A lysine at the start of a helix, just past a glycine-rich loop, is the landmark of this site on gluconokinase, the enzyme that phosphorylates gluconate. Around it lie two threonines, two aspartates and a helical face of small and nonpolar side chains.

Target sequence: MSMAESQHPSDIGRDKHRDRQSRIVVMGVAGCGKTTIGEMIAARLGAEFRDGDALHPAANIAKMSAGIPLNDDDRWPWLETIGEALGSADGTLIIGCSALKRAYRDHIRKSAGGDVTFIHLVGTRDLITTRMAQRTGHFMPLSLLDSQFASLEPPASDETAIAIDIVKSQSEIVDEAVNALKGQDR

Starting nanobody (VHH): QVQLQESGGGLVQAGGSLRLSCAASGRTSSILSMGWFRQAPGKEREFVATVVVSGGTTVYADFVKGRFTLSRDNAKNMVYLQMNSLKPEDTAVYYCGALAGYYWGGDSELRFYWGQGTQVTVSS

All structures and effects on binding here were computed, not measured, and reflect a prediction model's assessment of the interface. Numbering is sequential along each chain and follows no antibody scheme.

In the starting design, CDR3 residue D107 formed a salt bridge with that lysine, target K34, and hydrogen-bonded to the target backbone from G31 to K34. Binder G106 paired its backbone with target T35 and T36. Residues from all three CDRs and the framework covered the target's helical face, A58 to A66. Each candidate was made from the incumbent, the best design up to that point.

## Candidate 1

G55D+W104R+G105F+F112H was predicted to bind more tightly than the start. In CDR3, R104 gave up the tryptophan's packing on target A30, G31, M132 and M140, while F105 settled against target M132 and R135, good partners for an aromatic ring. H112 added hydrogen bonds to the backbone of target M64 and S65, and D55 in CDR2 only grazed target A58. The phenylalanine may have compensated for the tryptophan, though no change was isolated. All four were carried forward.

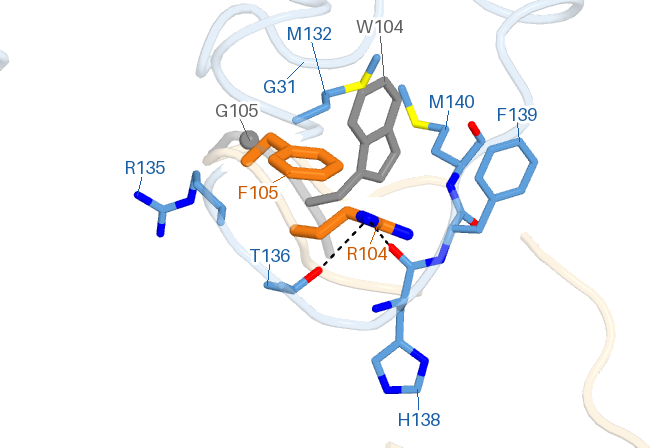
G105F and W104R, with old side chains in gray, new ones in orange, and target residues including M132, R135 and M140 in blue. Each close-up shows one of several predicted models, with close polar atoms joined by dashes; the text counts only contacts that most of the models share.

## Candidate 2

Computed binding went down sharply with G106R+S108N+L110N, all in CDR3. The nanobody shifted, and positions 106 and 108 lost their hydrogen bonds to target T35. N110 turned to target H138, leaving the leucine's place on target D53 and M64. New salt bridges from binder R111 to target D51 and D53 apparently could not make up for this.

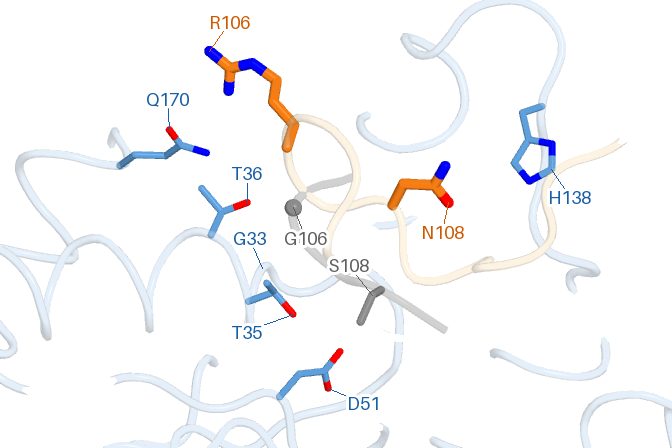
G106R and S108N, shown with target T35, T36, D51 and H138.

## Candidate 3

With L32R+S108T+H112L, predicted affinity increased. T108 kept the backbone hydrogen bond to target T35, added one from its side chain and packed against target D51, plausibly because threonine offers a methyl group as well as a hydroxyl. R32 in CDR1 reached target A54 while staying on I61, and L112 surrendered the histidine's hydrogen bonds. Binder G106 also gained a backbone bond to target K34. This design became the incumbent.

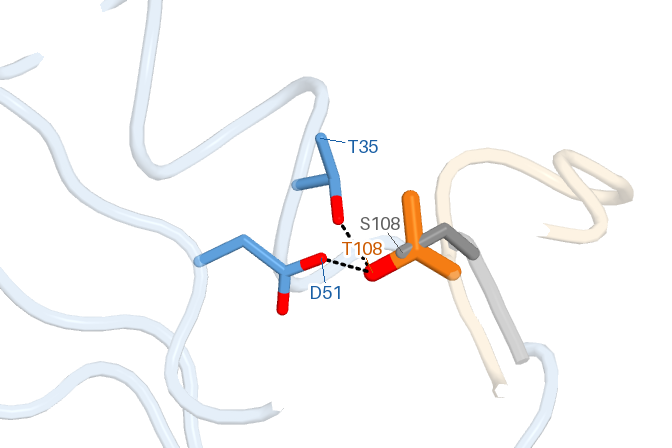
S108T beside target T35 and D51.

## Candidate 4

R32K+F105D+L110P was predicted to bind far more weakly. D105 lost the ring's contacts with target M132 and R135. P110, having no amide hydrogen, lost the backbone bond to target D53, although K32 now touched that residue. The unchanged binder D107 also let go of target C32 and G33, suggesting that the disturbance spread along CDR3.

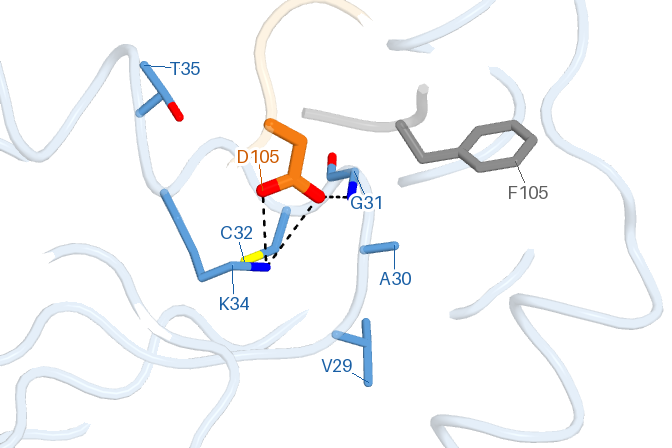
F105D near target V29 to C32, K34 and T35, with the old binder laid onto the new pose.

## Candidate 5

Predicted binding was greatly reduced by R32K+F105M+L110G. The complex could not be modelled reliably, so its contacts are unknown. Glycine removed the side chain that had rested on target D53 and M64 and may have loosened CDR3, but the other changes could share the blame.

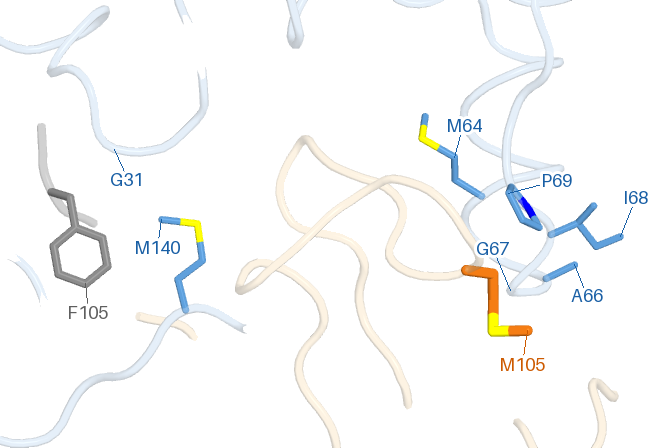
F105M overlaid on the earlier design's pose, with target residues including G31, M64 and M140.

## Candidate 6

L99R+D107S+L112V brought a large decrease in predicted affinity and left the nanobody's placement uncertain. Serine could not reproduce the salt bridge from binder D107 to target K34, and R99 put a charge where leucine had met the nonpolar target residues I61 and M64. Either could have been costly.

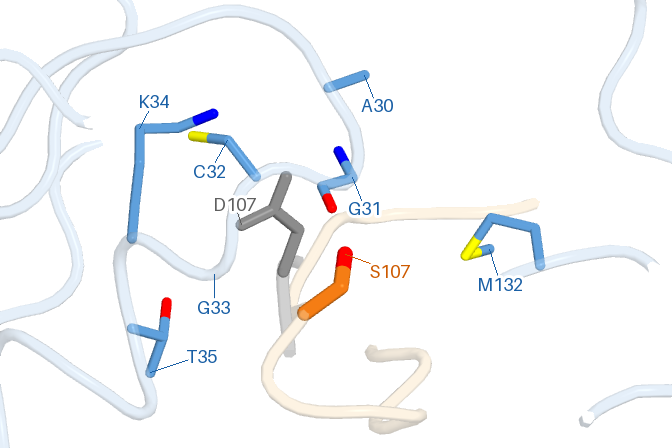
D107S, shown with target A30 to T35 and M132.

## Candidate 7

For R32P+S33K+L99M+R104Y, computed binding fell steeply. No dependable structure emerged to explain why. In the incumbent, binder S33 had hydrogen-bonded to target S65 while R32 and L99 lay on target I61, so a proline and a long lysine in CDR1 may have spoiled the fit to that helix.

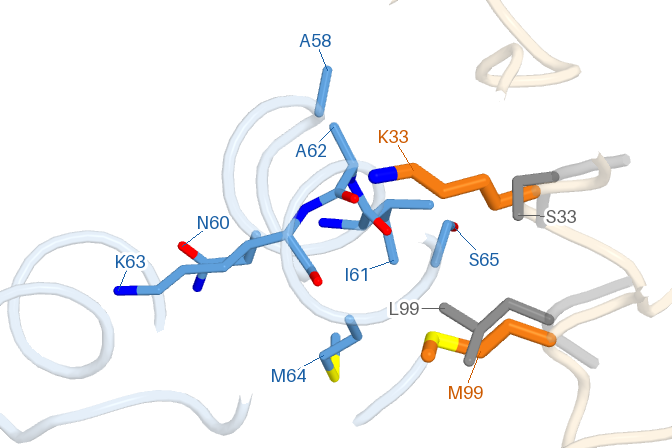
L99M and S33K overlaid on the earlier design's pose, near target I61, M64 and S65.

## Candidate 8

T50D+F105V+G106D+D107S was predicted to bind much more weakly, and no trustworthy arrangement was found. Moving the aspartate one position earlier in CDR3 did not rescue the loss of D107 in this combination. D50 in CDR2 also introduced a charge where threonine had sat against target S65.

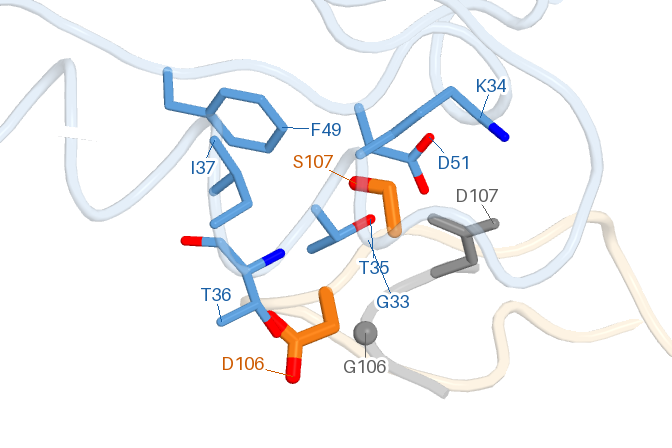
D107S and G106D overlaid on the earlier design's pose, beside target G33 to I37.

## Candidate 9

Predicted affinity decreased markedly with R32S+D107E+L112D. E107 preserved the salt bridge to target K34 and the bonds to the target backbone from C32 to K34, but missed the one to G31. S32 no longer reached target A54, and both D112 and framework F37 came off target S65. The target's loop may suit the shorter aspartate, although the losses along the helix offer another explanation.

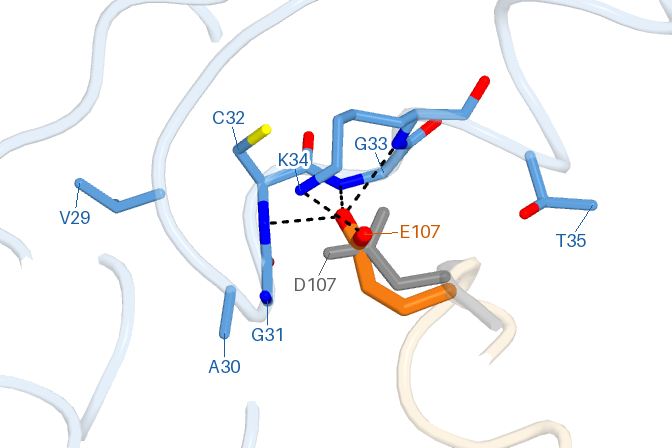
D107E, shown with target V29 to T35.

## Candidate 10

T50V+D55E+G106Q+L110I sent computed binding far down. Q106 gained a hydrogen bond to target Q170 and packing on T36, but lost glycine's backbone bond to target K34. I110 kept touching target D53 without the hydrogen bond to it or the contact with M64. In CDR2, V50 still met target S65 and E55 leaned on target A58, which makes the CDR3 changes the likelier causes.

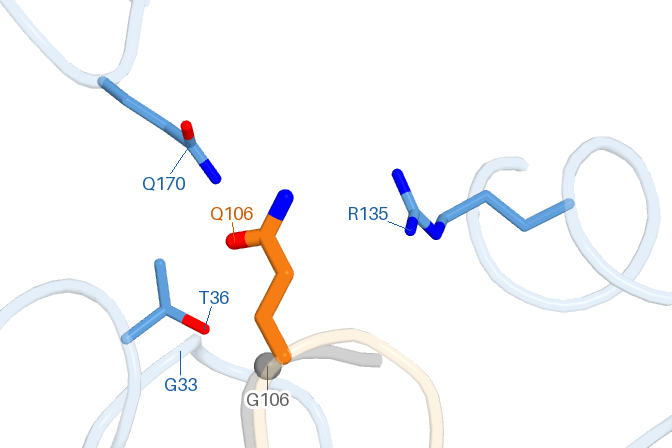
G106Q among target G33, T36, R135 and Q170.

## Candidate 11

With T50N+Y102T+T108L+L112S, predicted binding was severely reduced. The modelled complex was too uncertain for contacts to be read. Leucine lacks the hydroxyl through which binder T108 had bonded to target T35, and its bulk may fit poorly beside target D51.

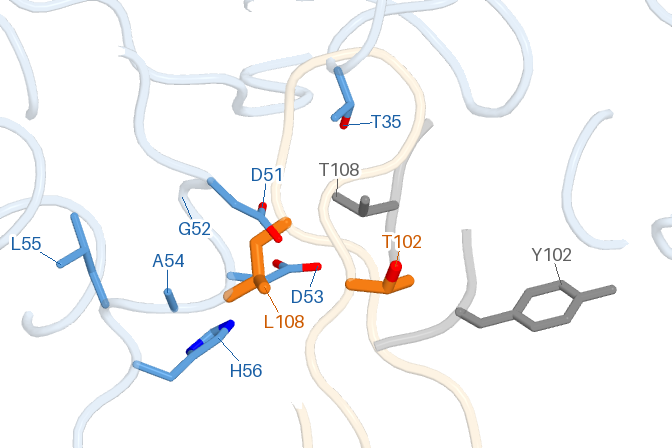
T108L and Y102T overlaid on the earlier design's pose, with target T35 and D51 to H56.

## Candidate 12

R104W+F105G+T108S left predicted binding essentially unchanged. All three changes restored starting residues. W104 exchanged the arginine's contact with target H138 for packing on target A30, G31, I128, M132 and M140, and G105 bonded to the backbone of target G33. An aromatic ring could evidently cover target M132 from either position. Binder G106 lost its bond to target K34 with no clear net penalty. The incumbent was kept.

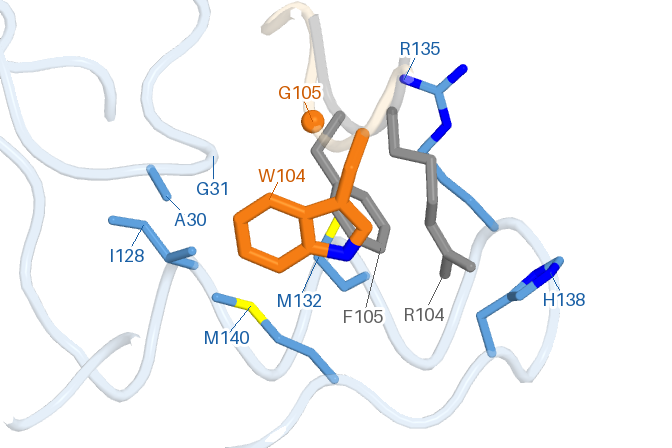
R104W and F105G, shown with target residues including M132, R135, H138 and M140.

## Candidate 13

T50N+R104Y+F105I+T108L was predicted to bind far more weakly. Y104 and I105 both still lay against target M132, and N50 gained a hydrogen bond to the backbone of target A62. L108, however, lost threonine's hydrogen bonds and only brushed target T35, D51 and D53. That made T108L the leading suspect, though it never appeared without T50N.

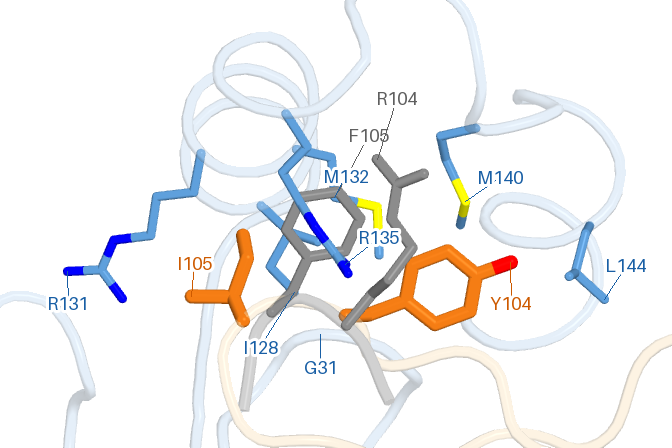
F105I and R104Y near target R131, M132, R135 and M140.

## Candidate 14

Computed binding went up with G101L+Y102A+R111E, all in CDR3. L101 packed on target D53 and A54, where glycine had made no lasting contact, and binder L110 extended its reach to target H56 and I61. Neither A102 nor E111 held a steady contact. Binder R32 left target A54, and L112 eased off target S65. Added nonpolar packing is the simplest reading, but indirect effects of the other two changes remain possible. All three passed into the new incumbent.

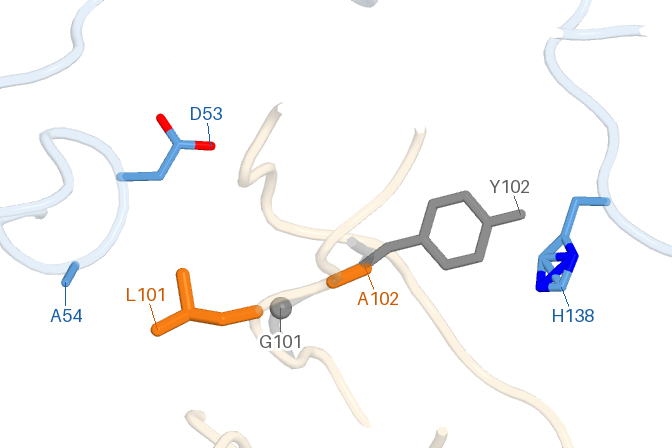
G101L and Y102A, shown with target D53, A54 and H138.

## Candidate 15

A large decrease in predicted affinity followed S33T+L101Y+G106D. T33 kept the hydrogen bond to target S65, and Y101 stayed on target D53 and A54. D106 bonded to target T36 and Q170 but no longer to K34, while binder V52 in CDR2 lifted off target A58, I61 and A62. Making room for a side chain at 106 may have altered how the nanobody sat.

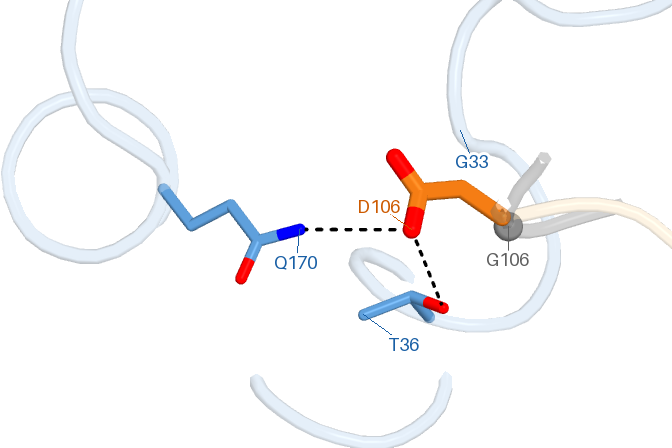
G106D beside target G33, T36 and Q170.

## Candidate 16

S33T+D55E+D107G greatly reduced predicted binding and gave no reliable model of the complex. The first two changes were chemically mild. The third removed the carboxylate that had engaged target K34 and the backbone leading up to it, making it the most probable cause.

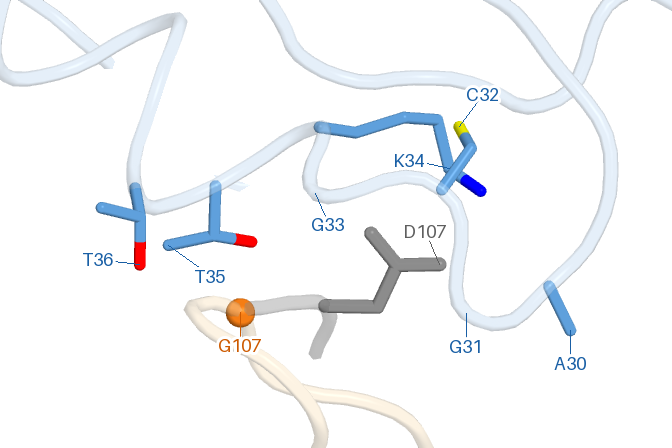
D107G, shown with target A30 to T36.

## Candidate 17

Predicted affinity stayed about level with S33G+F105D+L112F. D105 remained against target M132, formed a salt bridge with target R135 and hydrogen-bonded to H138, so polar contacts could seemingly stand in for the ring. This suggests that F105D alone did not account for candidate 4. Binder G33 lost the serine's hydrogen bond to target S65, while F112 packed on that residue. None of the changes was adopted.

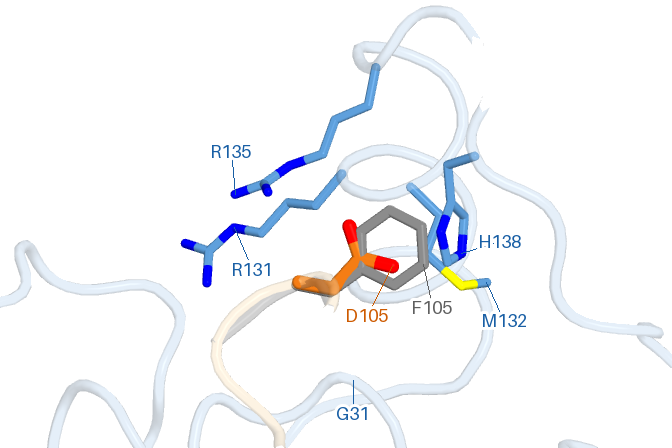
F105D among target G31, R131, M132, R135 and H138.

## Candidate 18

F105S+G106T+T108S was predicted to bind much more weakly. T106 made new bonds to the backbone of target G31 and G33 but lost the one to K34, and S105 barely reached target M132. S108 retained its hydrogen bonds. Farther off, binder L101 slipped from target A54 and L110 from target I61. Since candidate 12 had tolerated T108S, suspicion falls on G106T, or on shrinking residue 105 with no tryptophan at 104 to compensate.

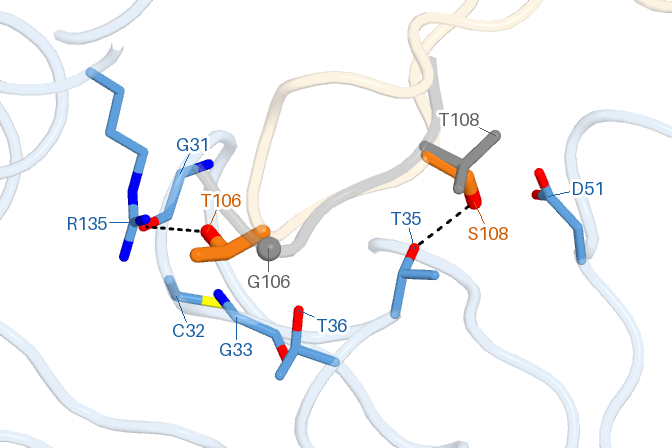
G106T and T108S, shown with target G31 to G33, T35, T36, D51 and R135.

## What the predictions favor

The best design was candidate 14, predicted to bind far more tightly than the start. It carried L32R+G55D+G101L+Y102A+W104R+G105F+S108T+R111E+F112L.

Final sequence: QVQLQESGGGLVQAGGSLRLSCAASGRTSSIRSMGWFRQAPGKEREFVATVVVSDGTTVYADFVKGRFTLSRDNAKNMVYLQMNSLKPEDTAVYYCGALALAYRFGDTELELYWGQGTQVTVSS

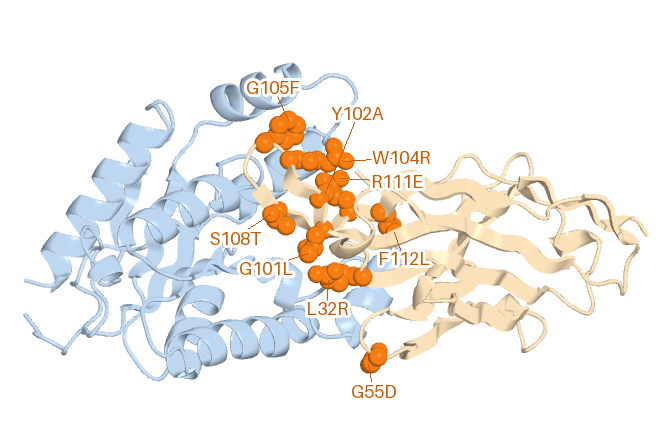
The whole final complex, with the target in pale blue, the binder in pale orange and side chains that differ from the start as orange spheres.

Every candidate combined several changes, so preferences at single positions are inferences. The clearest concerned binder residues 106 to 108. The predictions favored glycine at 106, pairing its backbone with target K34 to T36, and aspartate at 107, where the target's lysine and loop amides suit a carboxylate. At 108 they favored threonine or serine, offering a small hydroxyl-bearing side chain to target T35 and D51.

Around that core, they favored leucines at binder 99, 101 and 110, together covering target D53, A54, H56, I61 and M64. Binder F37, F47, T50 and V52 completed the uncharged surface against the target's helical face. Near target M132 and R135 there was more freedom: designs with phenylalanine or aspartate at 105, or tryptophan at 104 beside a glycine, all held up. Binder positions 33 and 112 also tolerated some variation.

The predictions argue against replacing binder D107, even with glutamate, and against any side chain at 106, even one that adds hydrogen bonds. Every candidate that replaced binder L110 or T50, or put leucine at 108, also had much lower predicted affinity, so those changes are best avoided unless examined singly.